Target, the head-to-tail stopper: MTDMLAMWWTIPIAVERLTGSGPYGDKFAAPTTEVGRLTRKQKLVRNAAGEEVVASATWSGPLDTPAIPPGSRVTLPGEADTRTVIASGRSEALPITPNHYRIEVE

Starting minibinder: SLFERSVKTGIRALEKIIKKGDKDARKDAQKLLKFAKNLLKEVKAAGGKISKKNREKVLFLIVNVFFLTDFYDIPVEEEKELAKFWKRVN

In silico complex, binder last:
Amino acid sequence: MTDMLAMWWTIPIAVERLTGSGPYGDKFAAPTTEVGRLTRKQKLVRNAAGEEVVASATWSGPLDTPAIPPGSRVTLPGEADTRTVIASGRSEALPITPNHYRIEVE
Amino acid sequence: SLFERSVKTGIRALEKIIKKGDKDARKDAQKLLKFAKNLLKEVKAAGGKISKKNREKVLFLIVNVFFLTDFYDIPVEEEKELAKFWKRVN
């Protein structure tokens, strides 16, 4: 059993990882595809500044997903515009749920 | 048996997710429910002589019920009992 959650990883998103910030705006890496599970349900999340904000979608994927820093851009299936990542990291829920990667987007 | 009770509790949890969840949550929970109902038949047929494979399927069921409740933000009362089963089985 290498990944007990693998049955859910079927929904691709395009990810442009934030790589830097300068006087003319943020810099992003070339888009890559990350496959996981997506729900478009609003919820309150805490951003990097500690403020509560509303996330419009949640994506979860394999634990070994390369890091997606807050401020990165994602394109969800069926959408033309990008959304900004509010929060990201490894989800270390109760011991029962295996760790996995999660992002919250605006 | 412990395994039979665990699977029945998982089924009740999934039925609550289906009742409370949106279209996506219901679709995912229905898929896992089909797995759970088949597992219940296997566990009942085993008559208390649970194979390693059936134990792994029960653990798989519990883990994925918790994923669904967390991912879709639909907590259910059954989580408390399933957590106890997980500790005893794992």

Every structure and binding outcome here is a prediction, with no measured affinity behind it.

## Mutant 1

What do the binder replacements D22E, D28E and Y72E do to affinity for the target? They lower predicted affinity sharply relative to the starting design, the current lead.

In helix 2, Glu28 still touches the target's Trp8 but loses the salt bridge Asp28 made with the target's Arg37. Glu72, in helix 3, pairs with that arginine instead, giving up tyrosine's contact with the target's Thr39. Loop residue Glu22 reaches the target's Lys41. The new pairing apparently cannot repay the losses, though no single replacement can be blamed.

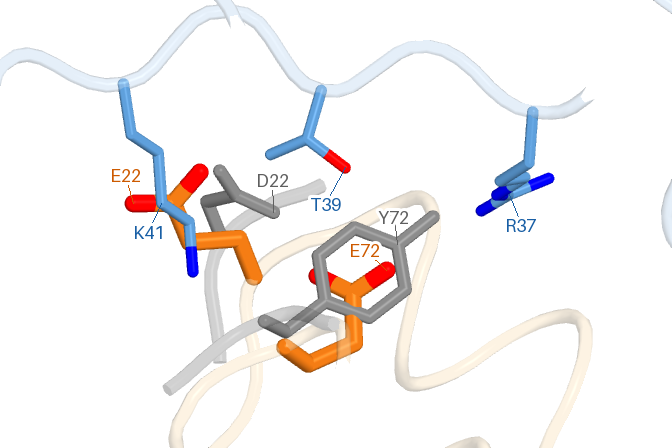
Y72E and D22E beside the target's Arg37, Thr39 and Lys41, with old side chains gray, new ones orange and target residues blue. The close-ups each come from a single predicted structure, whose polar contacts are dashed; the text counts only contacts that most of the models share.

## Mutant 2

Where does the D22I, N64R, F71D mutant stand against the current lead? Far behind in predicted binding.

No reliable bound arrangement emerges, so only the old contacts offer clues. The binder's Asn64 hydrogen-bonded to the target's Trp8 and Met4 backbone, while its Phe71 covered target strand residues including Arg37, Thr39 and Ser60. Charges may suit these close-fitting positions poorly.

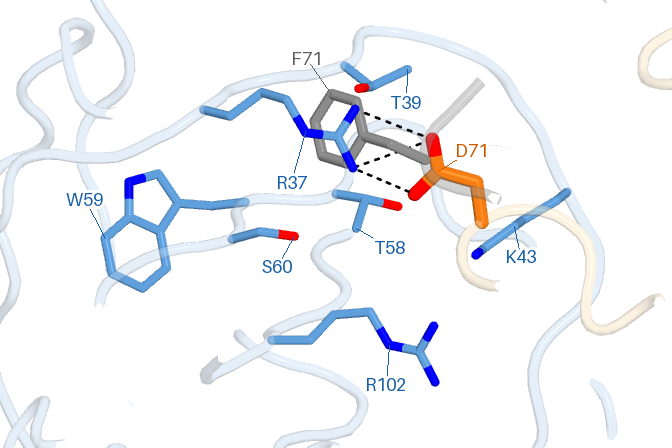
F71D near the target's Arg37, Thr39, Thr58 and Ser60.

## Mutant 3

Would ordering F66L give a better binder? Yes, the prediction is better, and this becomes the current lead.

In helix 3, Phe66 lay against the target's Leu94 and Ile96. Leucine keeps only Leu94, so added contact cannot explain the gain. A smaller hydrophobic side chain may fit this loop more comfortably.

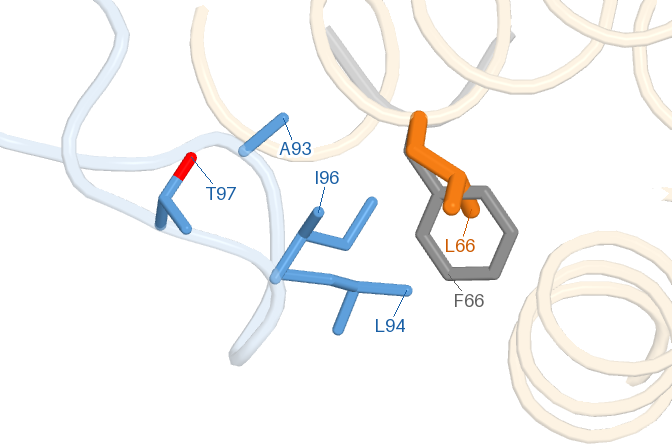
F66L beside the target's Leu94 and Ile96.

## Mutant 4

Does binding rise after W86F? No, predicted binding stays about flat, and the lead is retained.

Either ring at this helix 4 position rests against the target's Ile96, suggesting that tryptophan's extra bulk adds little.

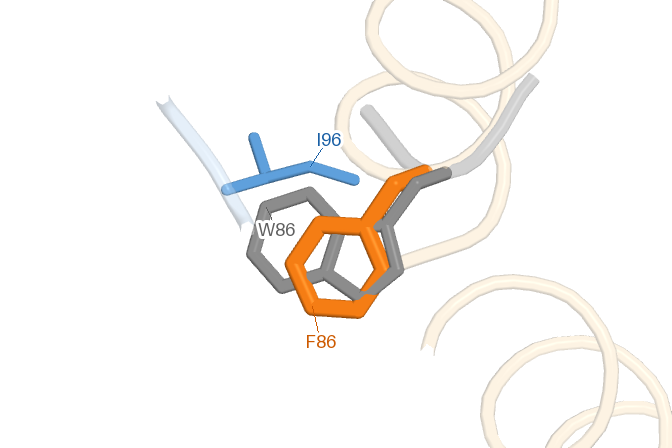
W86F beside the target's Ile96.

## Mutant 5

How do L66Y, Y72H and A83P affect affinity? They lower it in the prediction.

The binder's Tyr66 adds the target's Ala93 to its Leu94 contact, and Pro83 also reaches Leu94. His72 keeps the backbone hydrogen bond to the target's Lys41 but loses Thr39. Restoring a ring at 66 or putting proline into helix 4 could outweigh the added contacts.

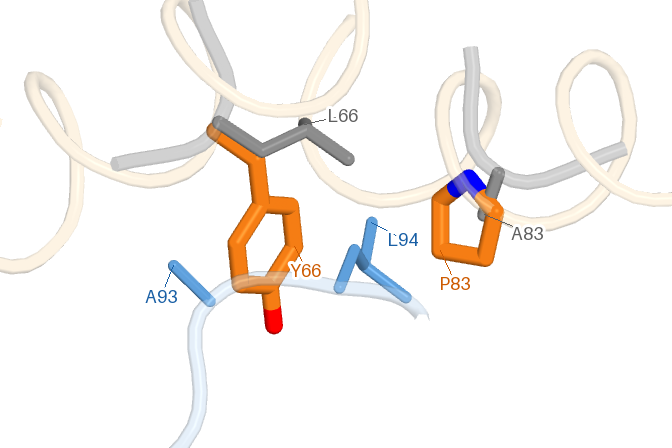
L66Y and A83P beside the target's Ala93 and Leu94.

## Mutant 6

Where does I50F place relative to the current lead? About level in modelled binding, so it is not adopted.

Neither side chain in this binder loop touches the target consistently. The binder's Tyr72 loses its backbone hydrogen bond to the target's Lys41, which suggests that bond is dispensable.

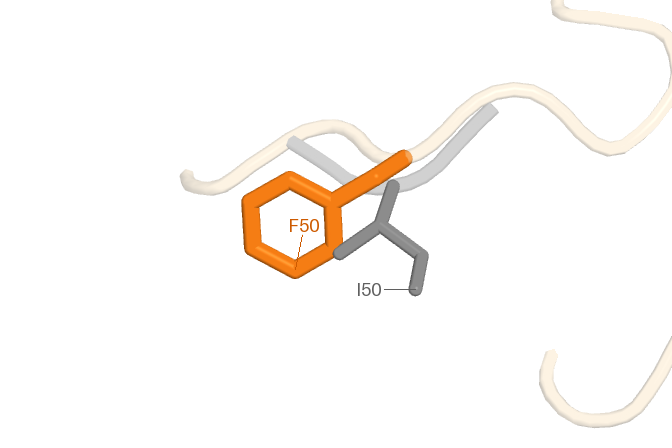
I50F, with no target residue close enough to draw.

## Mutant 7

Is L32A worth ordering over the current lead? No, it is predicted to bind worse.

Leu32 in helix 2 leaned against the target's Trp8, whereas alanine makes no lasting contact. The binder's Lys31 now touches Trp8, but in this setting it seems a poor substitute for the lost hydrophobic cover.

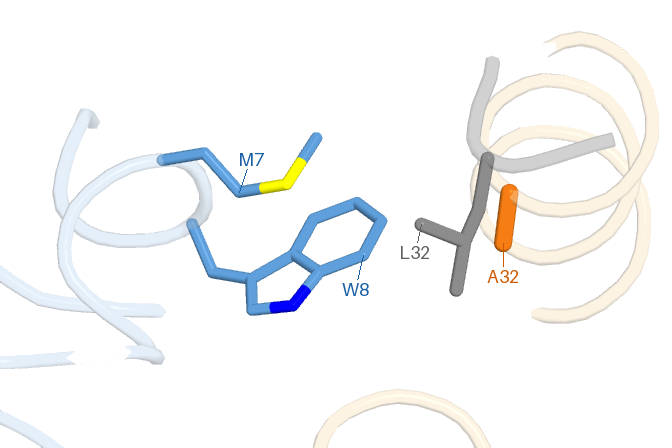
L32A near the target's Met7 and Trp8.

## Mutant 8

Does binding increase with F60M, N64F and L66D? No, computed binding falls steeply.

All sit in helix 3. Met60 keeps the target's Met4 but loses Met7. Phe64 touches the target's Met7 and Trp8 but cannot make asparagine's hydrogen bonds. Asp66 leaves the target's Leu94 for Ile96 and hydrogen bonds with Thr97. Swapping polar and hydrophobic roles plausibly mismatches both sites.

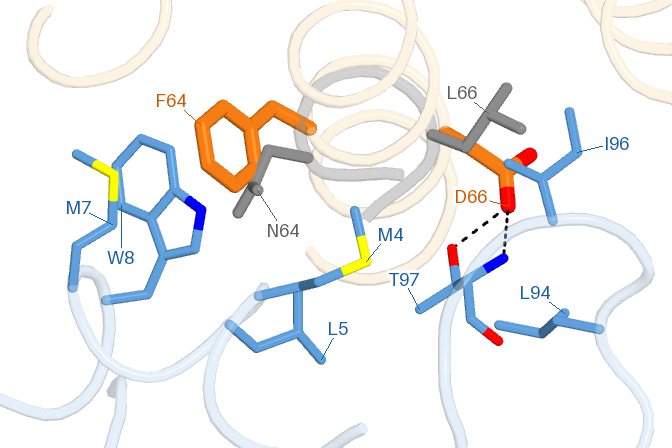
N64F and L66D near the target's Met4, Trp8, Leu94 and Thr97.

## Mutant 9

What happens to affinity with F60R, F71H and Y72S? The predicted value drops a long way.

The binder's Arg60 only grazes the target's Met4, and Ser72 loses its hold on the target's Thr39 and Lys41. His71 trades phenylalanine's broad coverage of the target strands for hydrogen bonds to Ser60, His100 and Arg102. These bonds seem unable to make up for the lost aromatic packing.

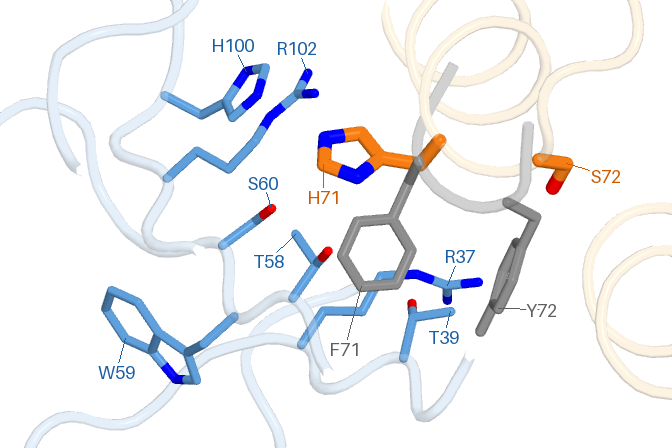
F71H and Y72S near the target's Thr39, Ser60, His100 and Arg102.

## Mutant 10

How does F67Y compare with the current lead? It falls behind in predicted binding.

Phe67, in helix 3, nestles among the target's Leu5, Trp8, Trp9, Ser60 and His100. Tyrosine stays in that pocket and hydrogen-bonds to Ser60. Burying a hydroxyl means stripping away its water, which may cost more than the bond returns.

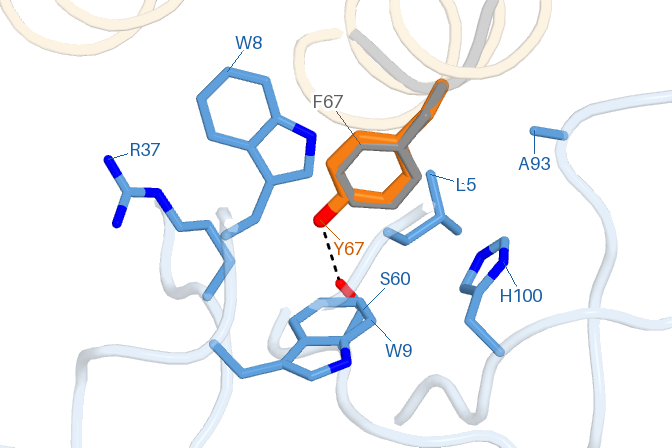
F67Y among the target's Leu5, Trp8, Trp9, Ser60 and His100.

## Mutant 11

Would L32I, N64Q and F67V make a better binder? No, a much worse one by prediction.

The binder's Ile32 and Gln64 preserve the earlier Trp8 contact and hydrogen bonds, respectively. Val67, however, reaches only the target's Leu5. The binder's Phe71 shifts toward the target's Trp8 and Trp9, abandoning Leu38 and Thr39. An underfilled pocket is the likeliest explanation.

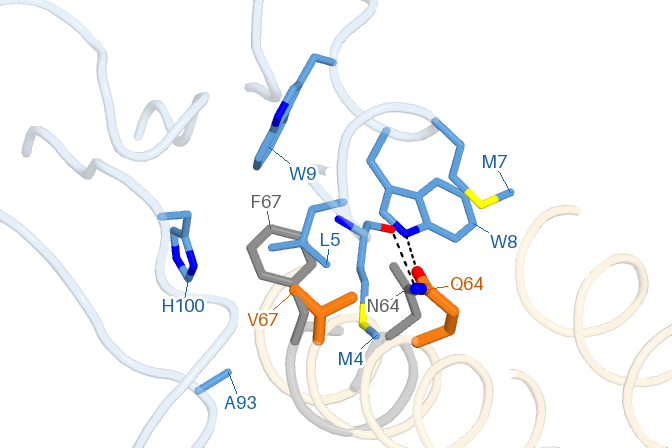
F67V and N64Q near the target's Met4, Leu5, Trp8 and Trp9.

## Mutant 12

Is binding stronger after L32F, L68F and D70N? No, it is expected to be far weaker.

Both new rings touch the target's Trp8, as the leucines did, but the binder's Phe67 loses it. In helix 3, Asn70 replaces a salt bridge to the target's Arg102 with hydrogen bonding. Crowding around Trp8 may be responsible, although these replacements are not separated.

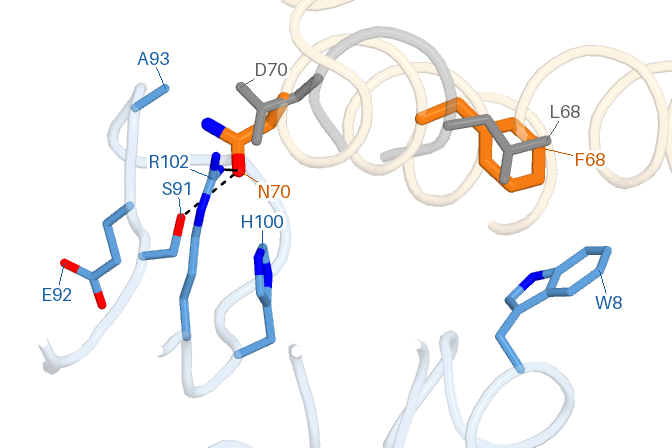
D70N and L68F near the target's Arg102 and Trp8.

## Mutant 13

What do F60Y, F67M and Y72N do to affinity? They greatly reduce modelled affinity.

The binder's Tyr60 and Asn72 merely brush the target. Met67 retains the target's Leu5 and His100 but loses Trp8 and Trp9, and the binder's Phe71 again drifts toward them. A flexible chain seems unable to fill the pocket as the ring did.

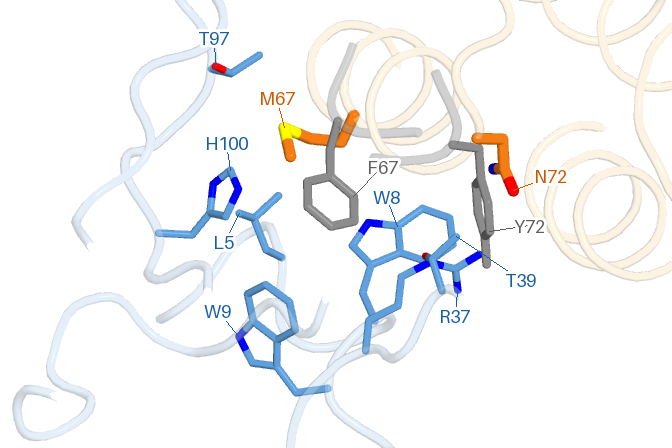
F67M and Y72N near the target's Leu5, Trp8, Trp9 and Thr39.

## Mutant 14

Where does the N64Q, L66A, D70N mutant stand? Roughly level with the current lead in predicted binding, so the lead stays.

The binder's Gln64 preserves the hydrogen bonds to the target's Met4 and Trp8, Ala66 still touches Leu94, and Asn70 hydrogen-bonds to Arg102. Unless gains and losses cancel, the salt bridge at 70 is not essential. This also points toward the other replacements in mutants 11 and 12.

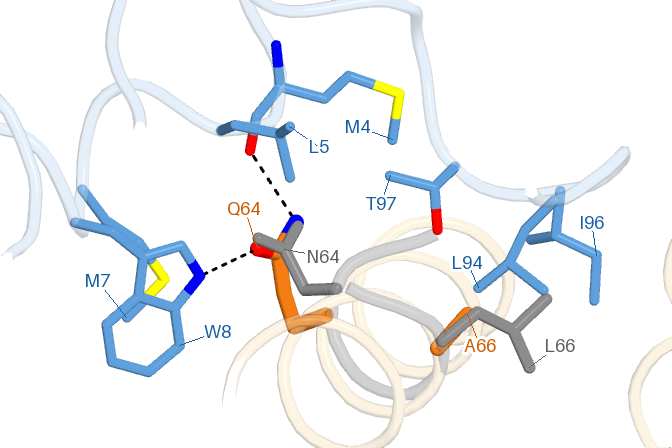
N64Q and L66A near the target's Met4, Trp8 and Leu94.

## Mutant 15

Would ordering F60Q, L66F and F67P improve on the current lead? No, predicted binding is far poorer.

The complex is too uncertain to assign contacts. Proline removes the binder's pocket-filling ring and probably distorts helix 3, while L66F undoes the earlier gain. The part F60Q plays cannot be read from this.

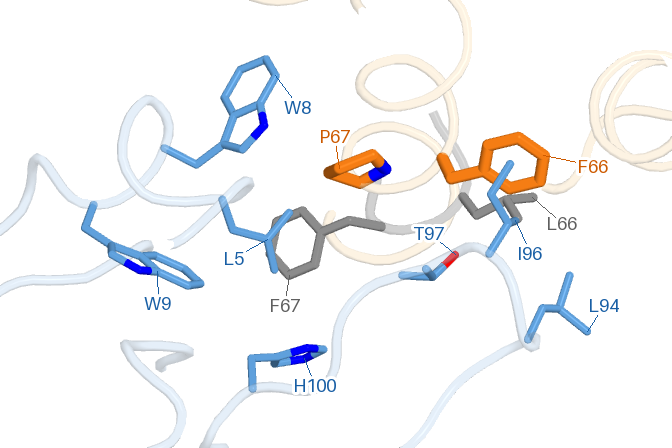
F67P and L66F near the target's Trp8, Trp9 and Leu94.

## Mutant 16

Does binding go up after D28I? No, it falls heavily in the prediction.

Isoleucine still touches the target's Trp8 but cannot pair with Arg37. The binder's Asp24 takes over that salt bridge, while its Lys31 and Leu32 lose their target contacts. Asp28 may therefore hold helix 2 in position.

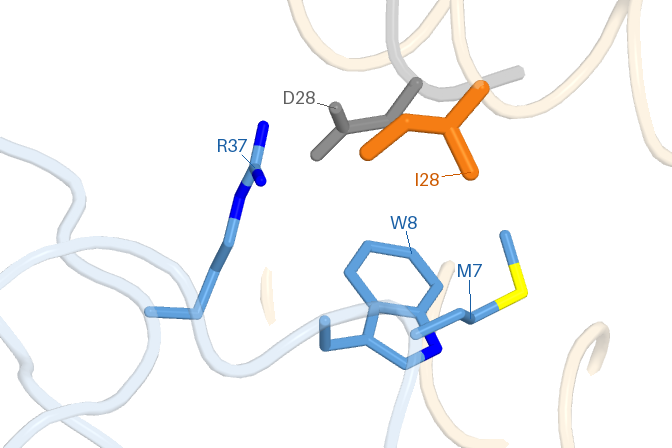
D28I beside the target's Trp8 and Arg37.

## Mutant 17

How does affinity respond to D28E, F60N and D70H? Computed affinity drops sharply.

The binder's Glu28 keeps the salt bridge to the target's Arg37 this time. Asn60 touches the target's Met4 but loses Met7, and His70 offers Arg102 only a hydrogen bond. The contacts do not explain so large a fall, but keeping the Arg37 pairing is evidently not enough.

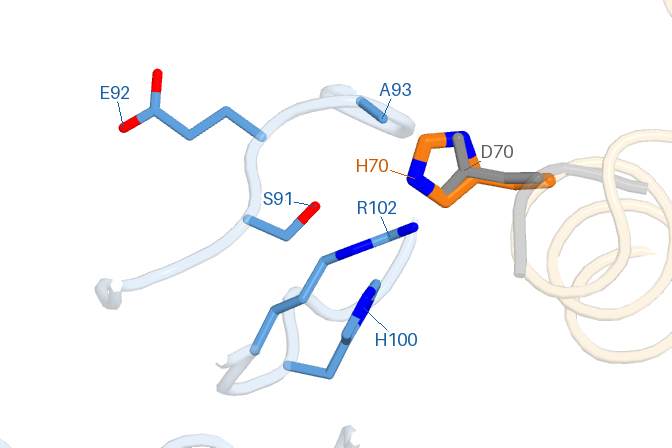
D70H near the target's His100 and Arg102.

## Mutant 18

Where do L32A, A36G and F60Q leave the binder? Ahead in predicted binding, making this the current lead.

Gln60 gives up phenylalanine's contact with the target's Met7 but lies against Met4 and hydrogen-bonds to its backbone, as the binder's Asn64 lets that bond go. Ala32 now touches the target's Trp8, while Gly36 has no stable target contact. L32A alone was unfavorable, so smaller helix 2 residues and glutamine may permit a new fit together. None can take sole credit.

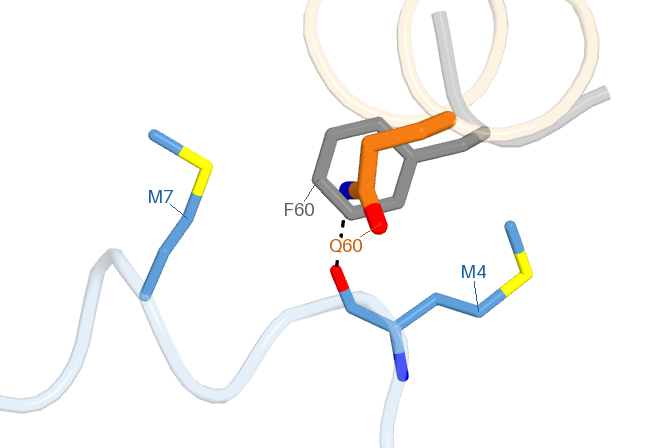
F60Q beside the target's Met4 and Met7.

## Mutant 19

Would adding W86F to this lead give a better binder? No, the prediction is about equivalent, and Trp86 stays.

As before, phenylalanine preserves the contact with the target's Ile96, so either ring appears sufficient.

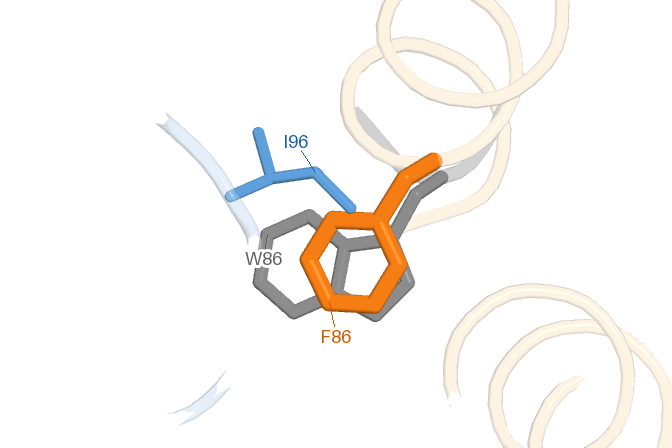
W86F next to the target's Ile96.

## What the target wants

The best design carries L32A, A36G, F60Q and F66L, and is predicted to bind better than the start, with a confidently modelled interface.

Final sequence: SLFERSVKTGIRALEKIIKKGDKDARKDAQKALKFGKNLLKEVKAAGGKISKKNREKVLQLIVNVLFLTDFYDIPVEEEKELAKFWKRVN

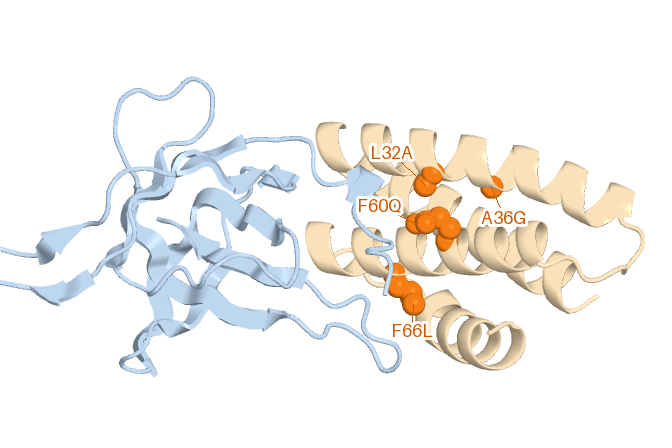
The final complex, with the target pale blue, the binder pale orange and side chains that differ from the start as orange spheres.

The predictions favor a hydrophobic core on binder helix 3: Phe67 in the pocket beside the target's Trp8 and Trp9, and Phe71 across the neighboring strands, though 71 was only changed in combination. The target's Trp8 is further enclosed by the binder's Ala32, Leu68 and hydrogen-bonding Asn64. At the target's Leu94 and Ile96, leucine is preferred to phenylalanine at binder position 66, and either tested ring serves at 86.

Among polar contacts, the predictions favor Asp28 paired with the target's Arg37, while Asp70 at the target's Arg102 appears more negotiable. Gln60 suits the target's Met4 when accompanied by Ala32 and Gly36. Tyr72 is worth keeping against the target's Thr39, although its replacements were never tested alone.

They argue against isoleucine at 28, alanine at 32 on its own, and a hydroxyl or loss of the ring at 67. Extra contacts alone are no reason to expect tighter binding.